Antibody Fv variants against a DUF4440 domain-containing protein

The target is a DUF4440 domain-containing protein from Actinomycetes.

Target sequence: MTETTTARDFFDTYTRALLDRDATAIADLYAVPALIEFPGQAVAVSDRAQTEAFFAAAVGQYAGVNEARAEIDVIAETGHSRWVDVRWLHDGEPAERFVYQLVLTEGRWEIAVLTPMDT

Starting Fv, with heavy chain (HC) and light chain (LC) each numbered sequentially: VH: QVQLVQSGAEVKKPGASVKVSCKASGYVGLFRSLHWVRQAPGQGLEWMGWIIFFFVVTNYAQKVQGRVTMTADTSTSTAYMDLRSLRSDDTAVYYCARTIKPSGITVWGQGTTVTVSS VL: DIVMTQTPLSLSVTPGQPASISCKSSQSLLKLGDKYFLYWYLQKPGQPPQLLIYEVSKRASGVPDRFSGSGSGTDFTLKISRVEAEDVGIYYCMQYTGTSPTFGQGTKVEIK

Nothing here is measured, and all structures and effects on binding are a model's predictions.

Variant 1 changes HC arginine 32 to aspartate and HC lysine 101 to asparagine. Under this variant, interaction with the target is predicted to be disfavoured. In the starting design, HC Arg32 in CDR-H1 hydrogen-bonds to the backbone of target Ala95 and lies against target Glu96, while HC Lys101 in CDR-H3 touches target Pro94. The variant cannot be placed reliably. An aspartate beside target Glu96 may be repelled, but the mutations are not tested separately. The starting design remains the reference.

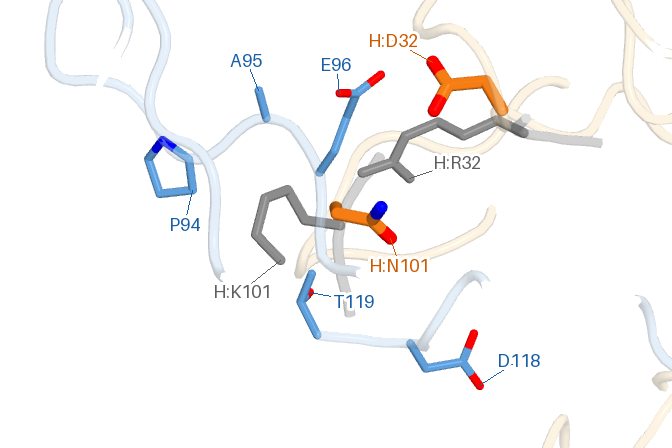
HC arginine 32 to aspartate and lysine 101 to asparagine, with old side chains gray, new ones orange, and target Pro94, Ala95, Glu96, Asp118 and Thr119 blue. Each close-up shows one of several predicted models, with close polar atoms joined by dashes; the text follows the consensus of the predictions, so the two can differ.

Variant 2 changes LC glycine 33 to asparagine. Our model suggests that this enhances recognition of the target. Neither residue at this CDR-L1 position makes a lasting contact with the target, so the contacts do not explain the gain. The variant becomes the reference.

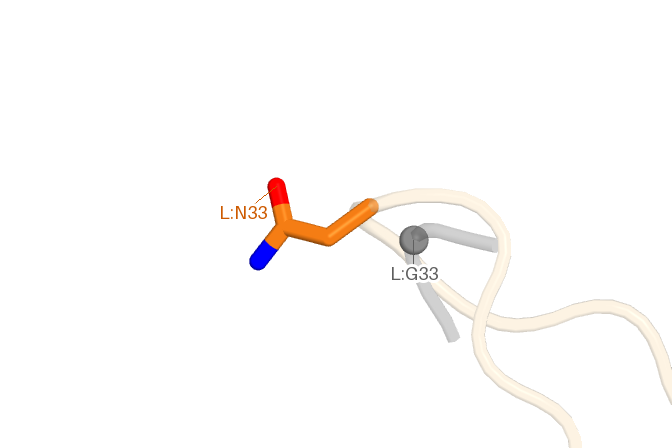
LC glycine 33 to asparagine, with no target residue near enough to draw.

Variant 3 changes HC isoleucine 100 to aspartate. Note: this is expected to strengthen the complex. The CDR-H3 isoleucine only grazes target Ala95, and the aspartate has no stable partner on the target. HC Thr99 also loses a hydrogen bond to the backbone of target Thr119, so the gain has no evident source in the contacts. The mutation is carried forward.

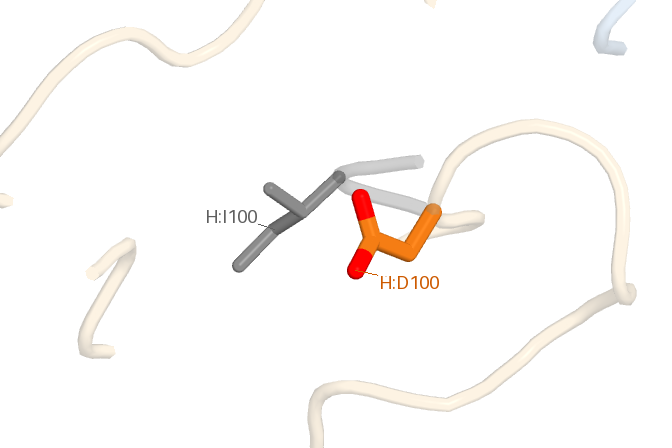
HC isoleucine 100 to aspartate, with no target residue in range.

Variant 4 changes LC lysine 31 to arginine. With this mutation, the modelled interaction is disfavoured. The CDR-L1 position keeps its positive charge and neither side chain engages the target consistently, which leaves the loss unexplained. The reference keeps lysine.

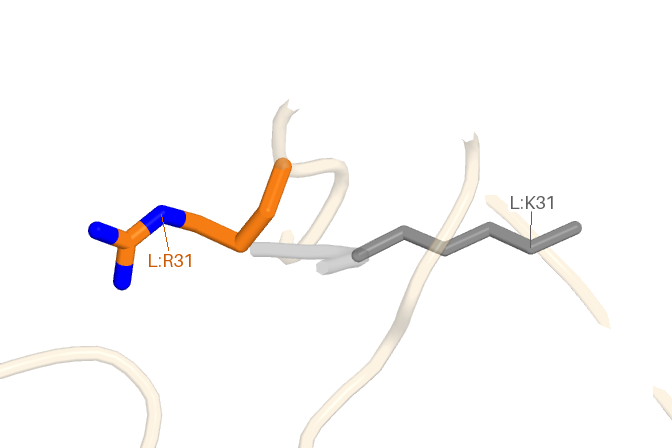
LC lysine 31 to arginine, with no target residue close enough to appear.

Variant 5 changes HC leucine 30 to isoleucine. Our model suggests that recognition is about the same. In CDR-H1, the leucine rests against target Tyr62, and its backbone hydrogen-bonds to target Glu96. Isoleucine instead meets Phe55 and Ala58 on a target helix, and neither it nor HC Phe31 keeps a backbone bond to target Glu96. The new hydrophobic contacts may offset those losses. The reference is unchanged.

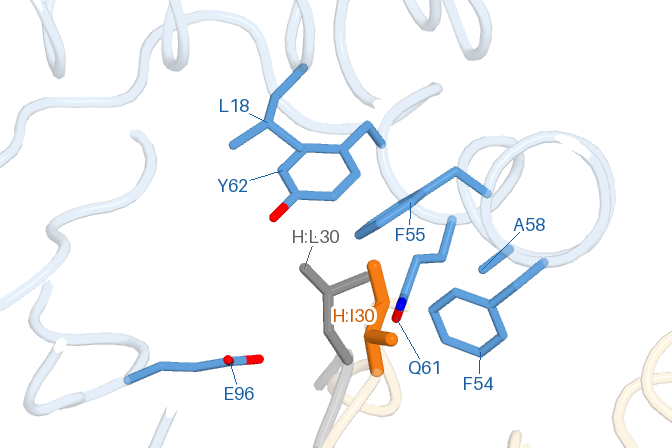
HC leucine 30 to isoleucine, among target Phe55, Ala58, Tyr62 and Glu96.

Variant 6 changes HC tyrosine 27 to arginine. This is expected to weaken the complex. The CDR-H1 tyrosine sits among target Gln61, Tyr62, His90 and Glu96, hydrogen-bonding to Tyr62 and Glu96. Arginine bonds instead to the target backbone at Gln61 and Ala63. HC Leu30 and Phe31 lose their backbone bonds to target Glu96, and new contacts from HC Ser33 and Ile52 to target Thr119 do not rescue the design. A flexible, charged chain probably fills this site less well than a ring. The tyrosine stays.

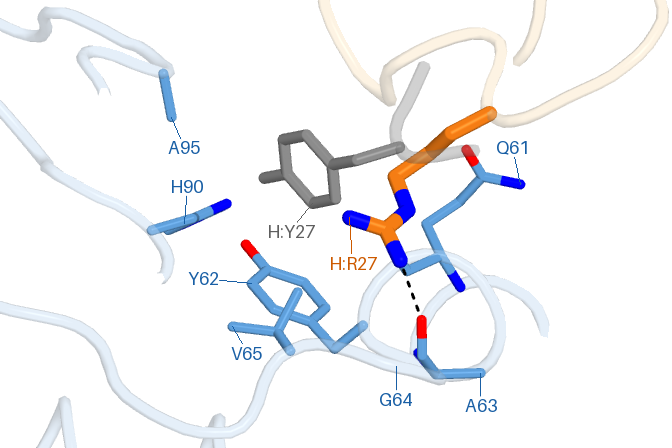
HC tyrosine 27 to arginine, beside target Gln61, Tyr62, Ala63 and His90.

Variant 7 changes HC phenylalanine 54 to arginine. Under this variant, interaction is predicted to be strongly disfavoured. The CDR-H2 ring lies along the target helix at Ala58 and Gln61, whereas with arginine the model finds no dependable arrangement of the complex. The surface around target Ala58 plausibly suits a nonpolar face better than a charge. The reference stands.

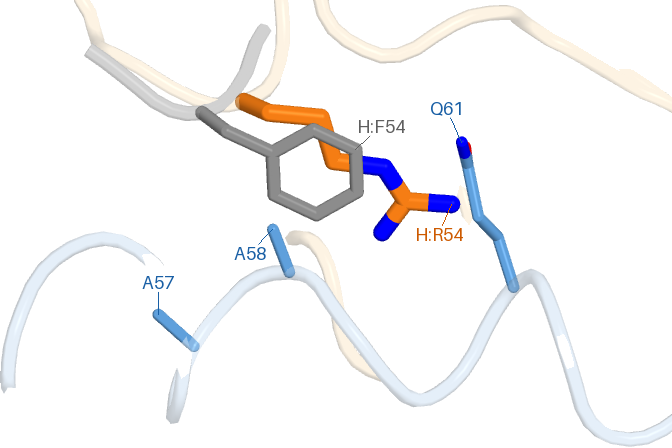
HC phenylalanine 54 to arginine, with target Ala57, Ala58 and Gln61.

Variant 8 changes HC valine 56 to serine and HC lysine 101 to arginine. Our model suggests that the pair enhances recognition. HC position 56, in CDR-H2, has no persistent target contact before or after. HC Lys101 touches target Pro94 and Asp118, and arginine retains only Asp118. Its broad, positive end may suit that acidic neighbour, and serine may suit a position away from the target, but neither can be credited alone. Both enter the reference.

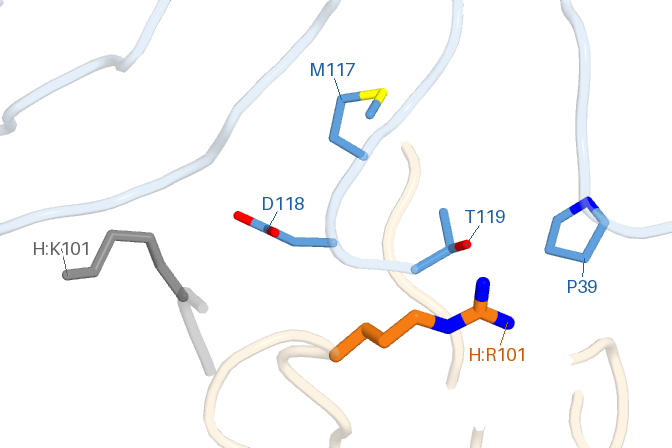
HC lysine 101 to arginine, with the old binder overlaid on the new pose near target Pro39, Met117, Asp118 and Thr119.

Variant 9 changes HC leucine 30 to tyrosine and HC tryptophan 50 to valine. Note: the pair is expected to weaken the complex greatly. In the reference, HC Leu30 contacts target Phe54 and bonds through its backbone to target Glu96, while HC Trp50 in CDR-H2 covers target Pro39. No reliable complex emerges for the variant. Tyrosine may crowd the helix, or valine may be too small to cover the proline. Neither is kept.

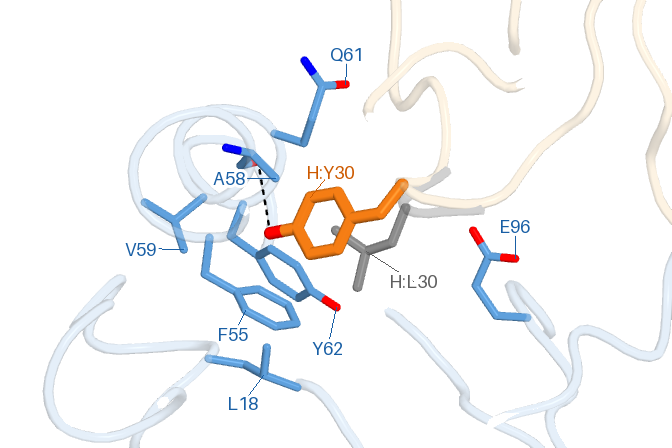
HC leucine 30 to tyrosine, with target Phe55, Ala58, Tyr62 and Glu96.

Variant 10 changes HC tyrosine 27 to phenylalanine and HC arginine 32 to tyrosine. With these mutations, the computed interaction is disfavoured. HC Phe27 keeps the ring contacts but, lacking a hydroxyl, loses the hydrogen bonds to target Tyr62 and Glu96. HC Tyr32 gives up the arginine's hold on target Ala95 and Glu96, and the backbone bond from HC Phe31 to target Glu96 also goes. This polar network probably matters, though each mutation's share is unknown. The reference is retained.

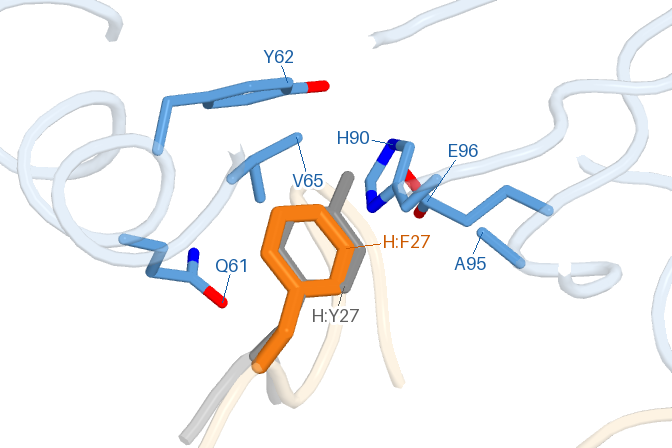
HC tyrosine 27 to phenylalanine, among target Gln61, Tyr62, His90 and Glu96.

Variant 11 changes HC leucine 30 to serine. Our model suggests that this hinders recognition. Serine hydrogen-bonds to target Gln61, but the contact with target Phe54 disappears, as do the backbone bonds from HC positions 30 and 31 to target Glu96. A new salt bridge from HC Arg32 to target Glu96 apparently cannot compensate. The leucine, which may help seat the loop, stays.

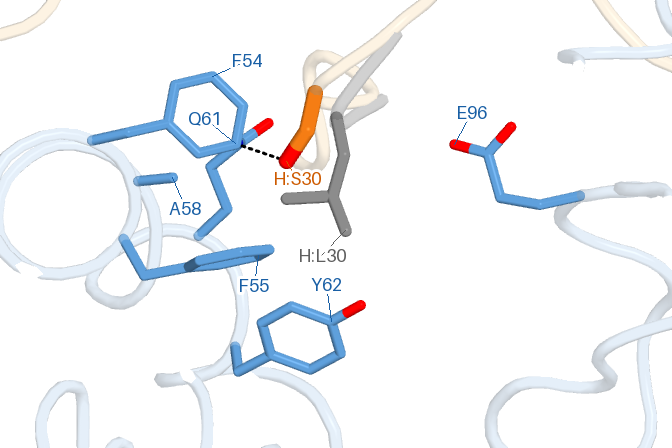
HC leucine 30 to serine, near target Phe54, Gln61 and Glu96.

Variant 12 changes HC arginine 32 to glycine and HC phenylalanine 54 to leucine. Under this variant, interaction is predicted to be heavily disfavoured. The mutations remove the side chain that meets target Ala95 and Glu96, and the ring that meets target Phe54, Ala58 and Gln61. The resulting placement is too uncertain to give new contacts, and either loss could be responsible. Both mutations are dropped.

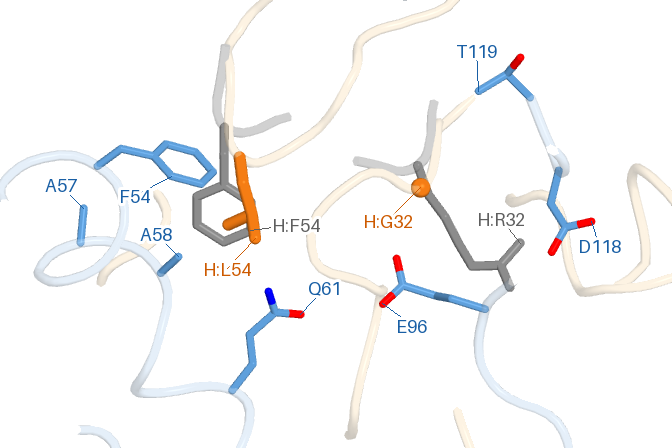
HC arginine 32 to glycine and phenylalanine 54 to leucine, with target Phe54, Ala58, Gln61 and Glu96.

Variant 13 changes HC phenylalanine 55 to glycine. Our model suggests that this hinders recognition of the target. The CDR-H2 ring covers a hydrophobic patch of target Ile36, Phe38, Val43 and Phe54, which glycine does not engage. HC Arg32 gains salt bridges to target Glu96 and Asp118, but HC Phe31 loses its contact with target Phe54 and its backbone bond to target Glu96. With no side chain here, the loop may become too flexible. The reference is unchanged.

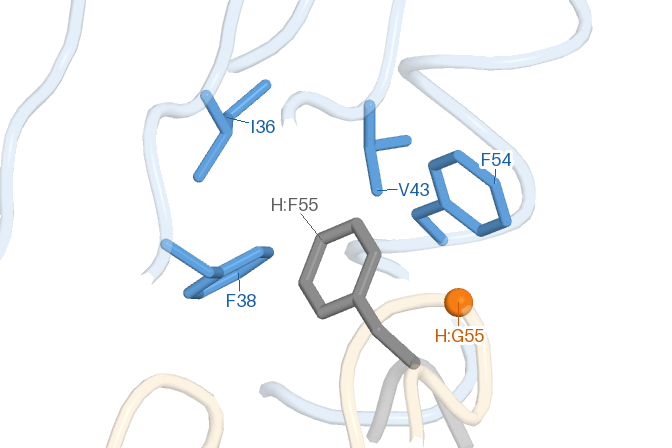
HC phenylalanine 55 to glycine, facing target Ile36, Phe38, Val43 and Phe54.

Variant 14 changes HC isoleucine 52 to phenylalanine and HC arginine 101 to asparagine. The pair is expected to weaken the complex. In CDR-H2, HC Ile52 touches target Phe38 and Thr119, whereas phenylalanine reaches target Phe38, Pro39 and Pro116. HC Asn101 keeps target Asp118 and adds target Glu96 and Arg97. These broader contacts do not account for the loss, which might reflect added bulk or the missing positive charge. Neither mutation is kept.

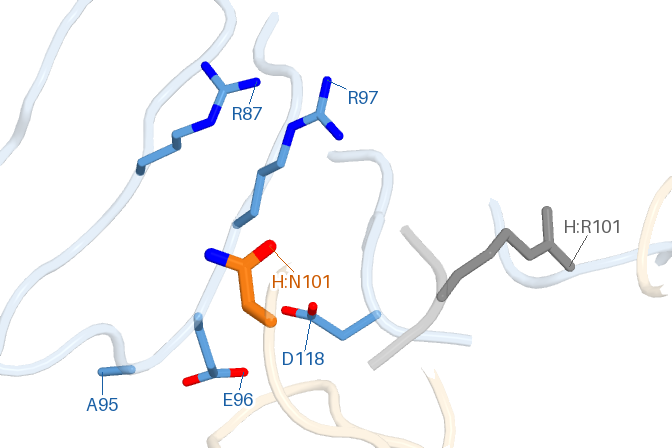
HC arginine 101 to asparagine, with the old binder overlaid on the new pose near target Glu96, Arg97 and Asp118.

Variant 15 changes HC phenylalanine 55 to alanine. Under this variant, interaction is predicted to be favoured. Of the hydrophobic patch, alanine retains only target Phe38, while HC Arg32 gains a salt bridge to target Asp118 and HC Ser33 meets target Thr119. Unlike glycine, alanine preserves the HC Phe31 contacts. Its methyl group may be enough to steady the loop while letting the Fv settle differently. This becomes the reference.

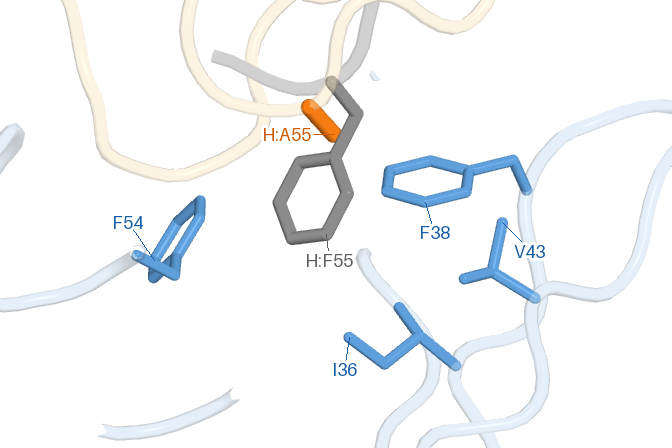
HC phenylalanine 55 to alanine, facing target Ile36, Phe38, Val43 and Phe54.

Variant 16 changes HC leucine 30 to isoleucine in this new background. Our model suggests that it severely hinders recognition. Leucine contacts target Phe54 and Phe55, while isoleucine contacts target Phe54 and Tyr62 and keeps the backbone bond to target Glu96. HC Tyr27 loses its hydrogen bond to target Tyr62, and HC Ser33 leaves target Thr119. Since the same mutation is roughly neutral in variant 5, the intervening changes may leave less room for a side chain that branches near the backbone. Leucine is retained.

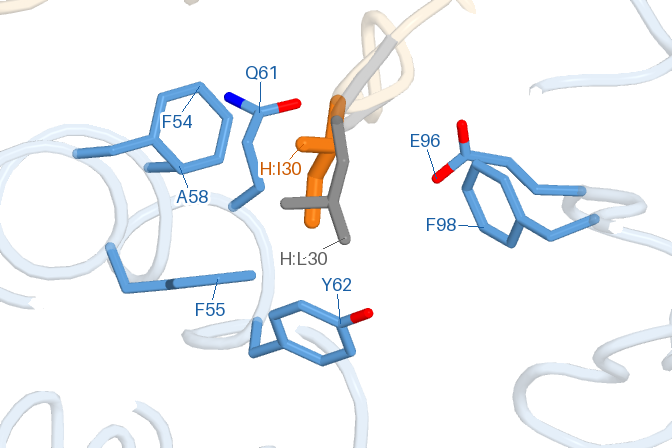
HC leucine 30 to isoleucine, among target Phe54, Phe55, Tyr62 and Glu96.

The best design overall is variant 15. It carries LC glycine 33 to asparagine and, on the HC, phenylalanine 55 to alanine, valine 56 to serine, isoleucine 100 to aspartate and lysine 101 to arginine. It is predicted to be far better than the start, and its interface is modelled with confidence.

Final Fv: VH: QVQLVQSGAEVKKPGASVKVSCKASGYVGLFRSLHWVRQAPGQGLEWMGWIIFFASVTNYAQKVQGRVTMTADTSTSTAYMDLRSLRSDDTAVYYCARTDRPSGITVWGQGTTVTVSS VL: DIVMTQTPLSLSVTPGQPASISCKSSQSLLKLNDKYFLYWYLQKPGQPPQLLIYEVSKRASGVPDRFSGSGSGTDFTLKISRVEAEDVGIYYCMQYTGTSPTFGQGTKVEIK

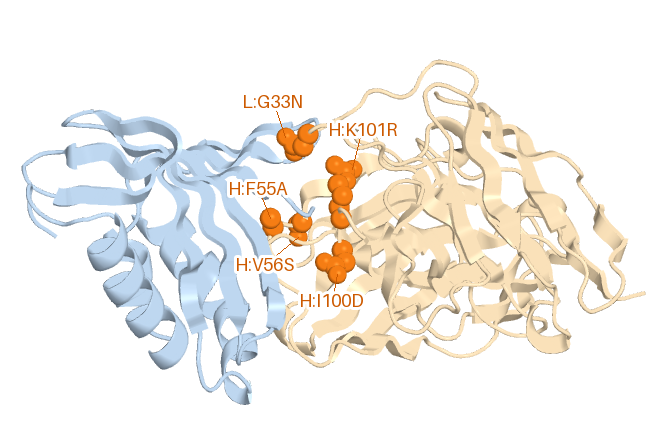
The whole final complex, with the target pale blue, the binder pale orange, and side chains that differ from the start as orange spheres.

The predictions favour an interface carried by CDR-H1 and CDR-H2. In CDR-H1, they favour HC Tyr27 for its ring and its bonds to target Tyr62 and Glu96, HC Leu30 against the target helix, and HC Arg32 reaching target Ala95, Glu96 and Asp118. HC Phe31, never varied, occupies a hydrophobic site formed by target Ile36, Phe38, Phe54, Phe98, Leu114 and Pro116. In CDR-H2, they favour an aromatic HC Phe54 along the helix and a small HC Ala55 on target Phe38, with HC Trp50 over target Pro39. Positive charge at HC position 101 appears to suit target Asp118, although support for this, as for HC Arg32, Trp50 and Ile52, comes only from paired mutations.

The predictions argue against arginine at HC position 27 or 54, glycine at HC position 55, and replacing HC Leu30, even with its isomer. Losing the CDR-H1 backbone bonds to target Glu96 usually accompanies a poorer prediction, even when new contacts form elsewhere. LC Asn33 and HC Asp100 are also favoured, for reasons that direct contacts do not reveal.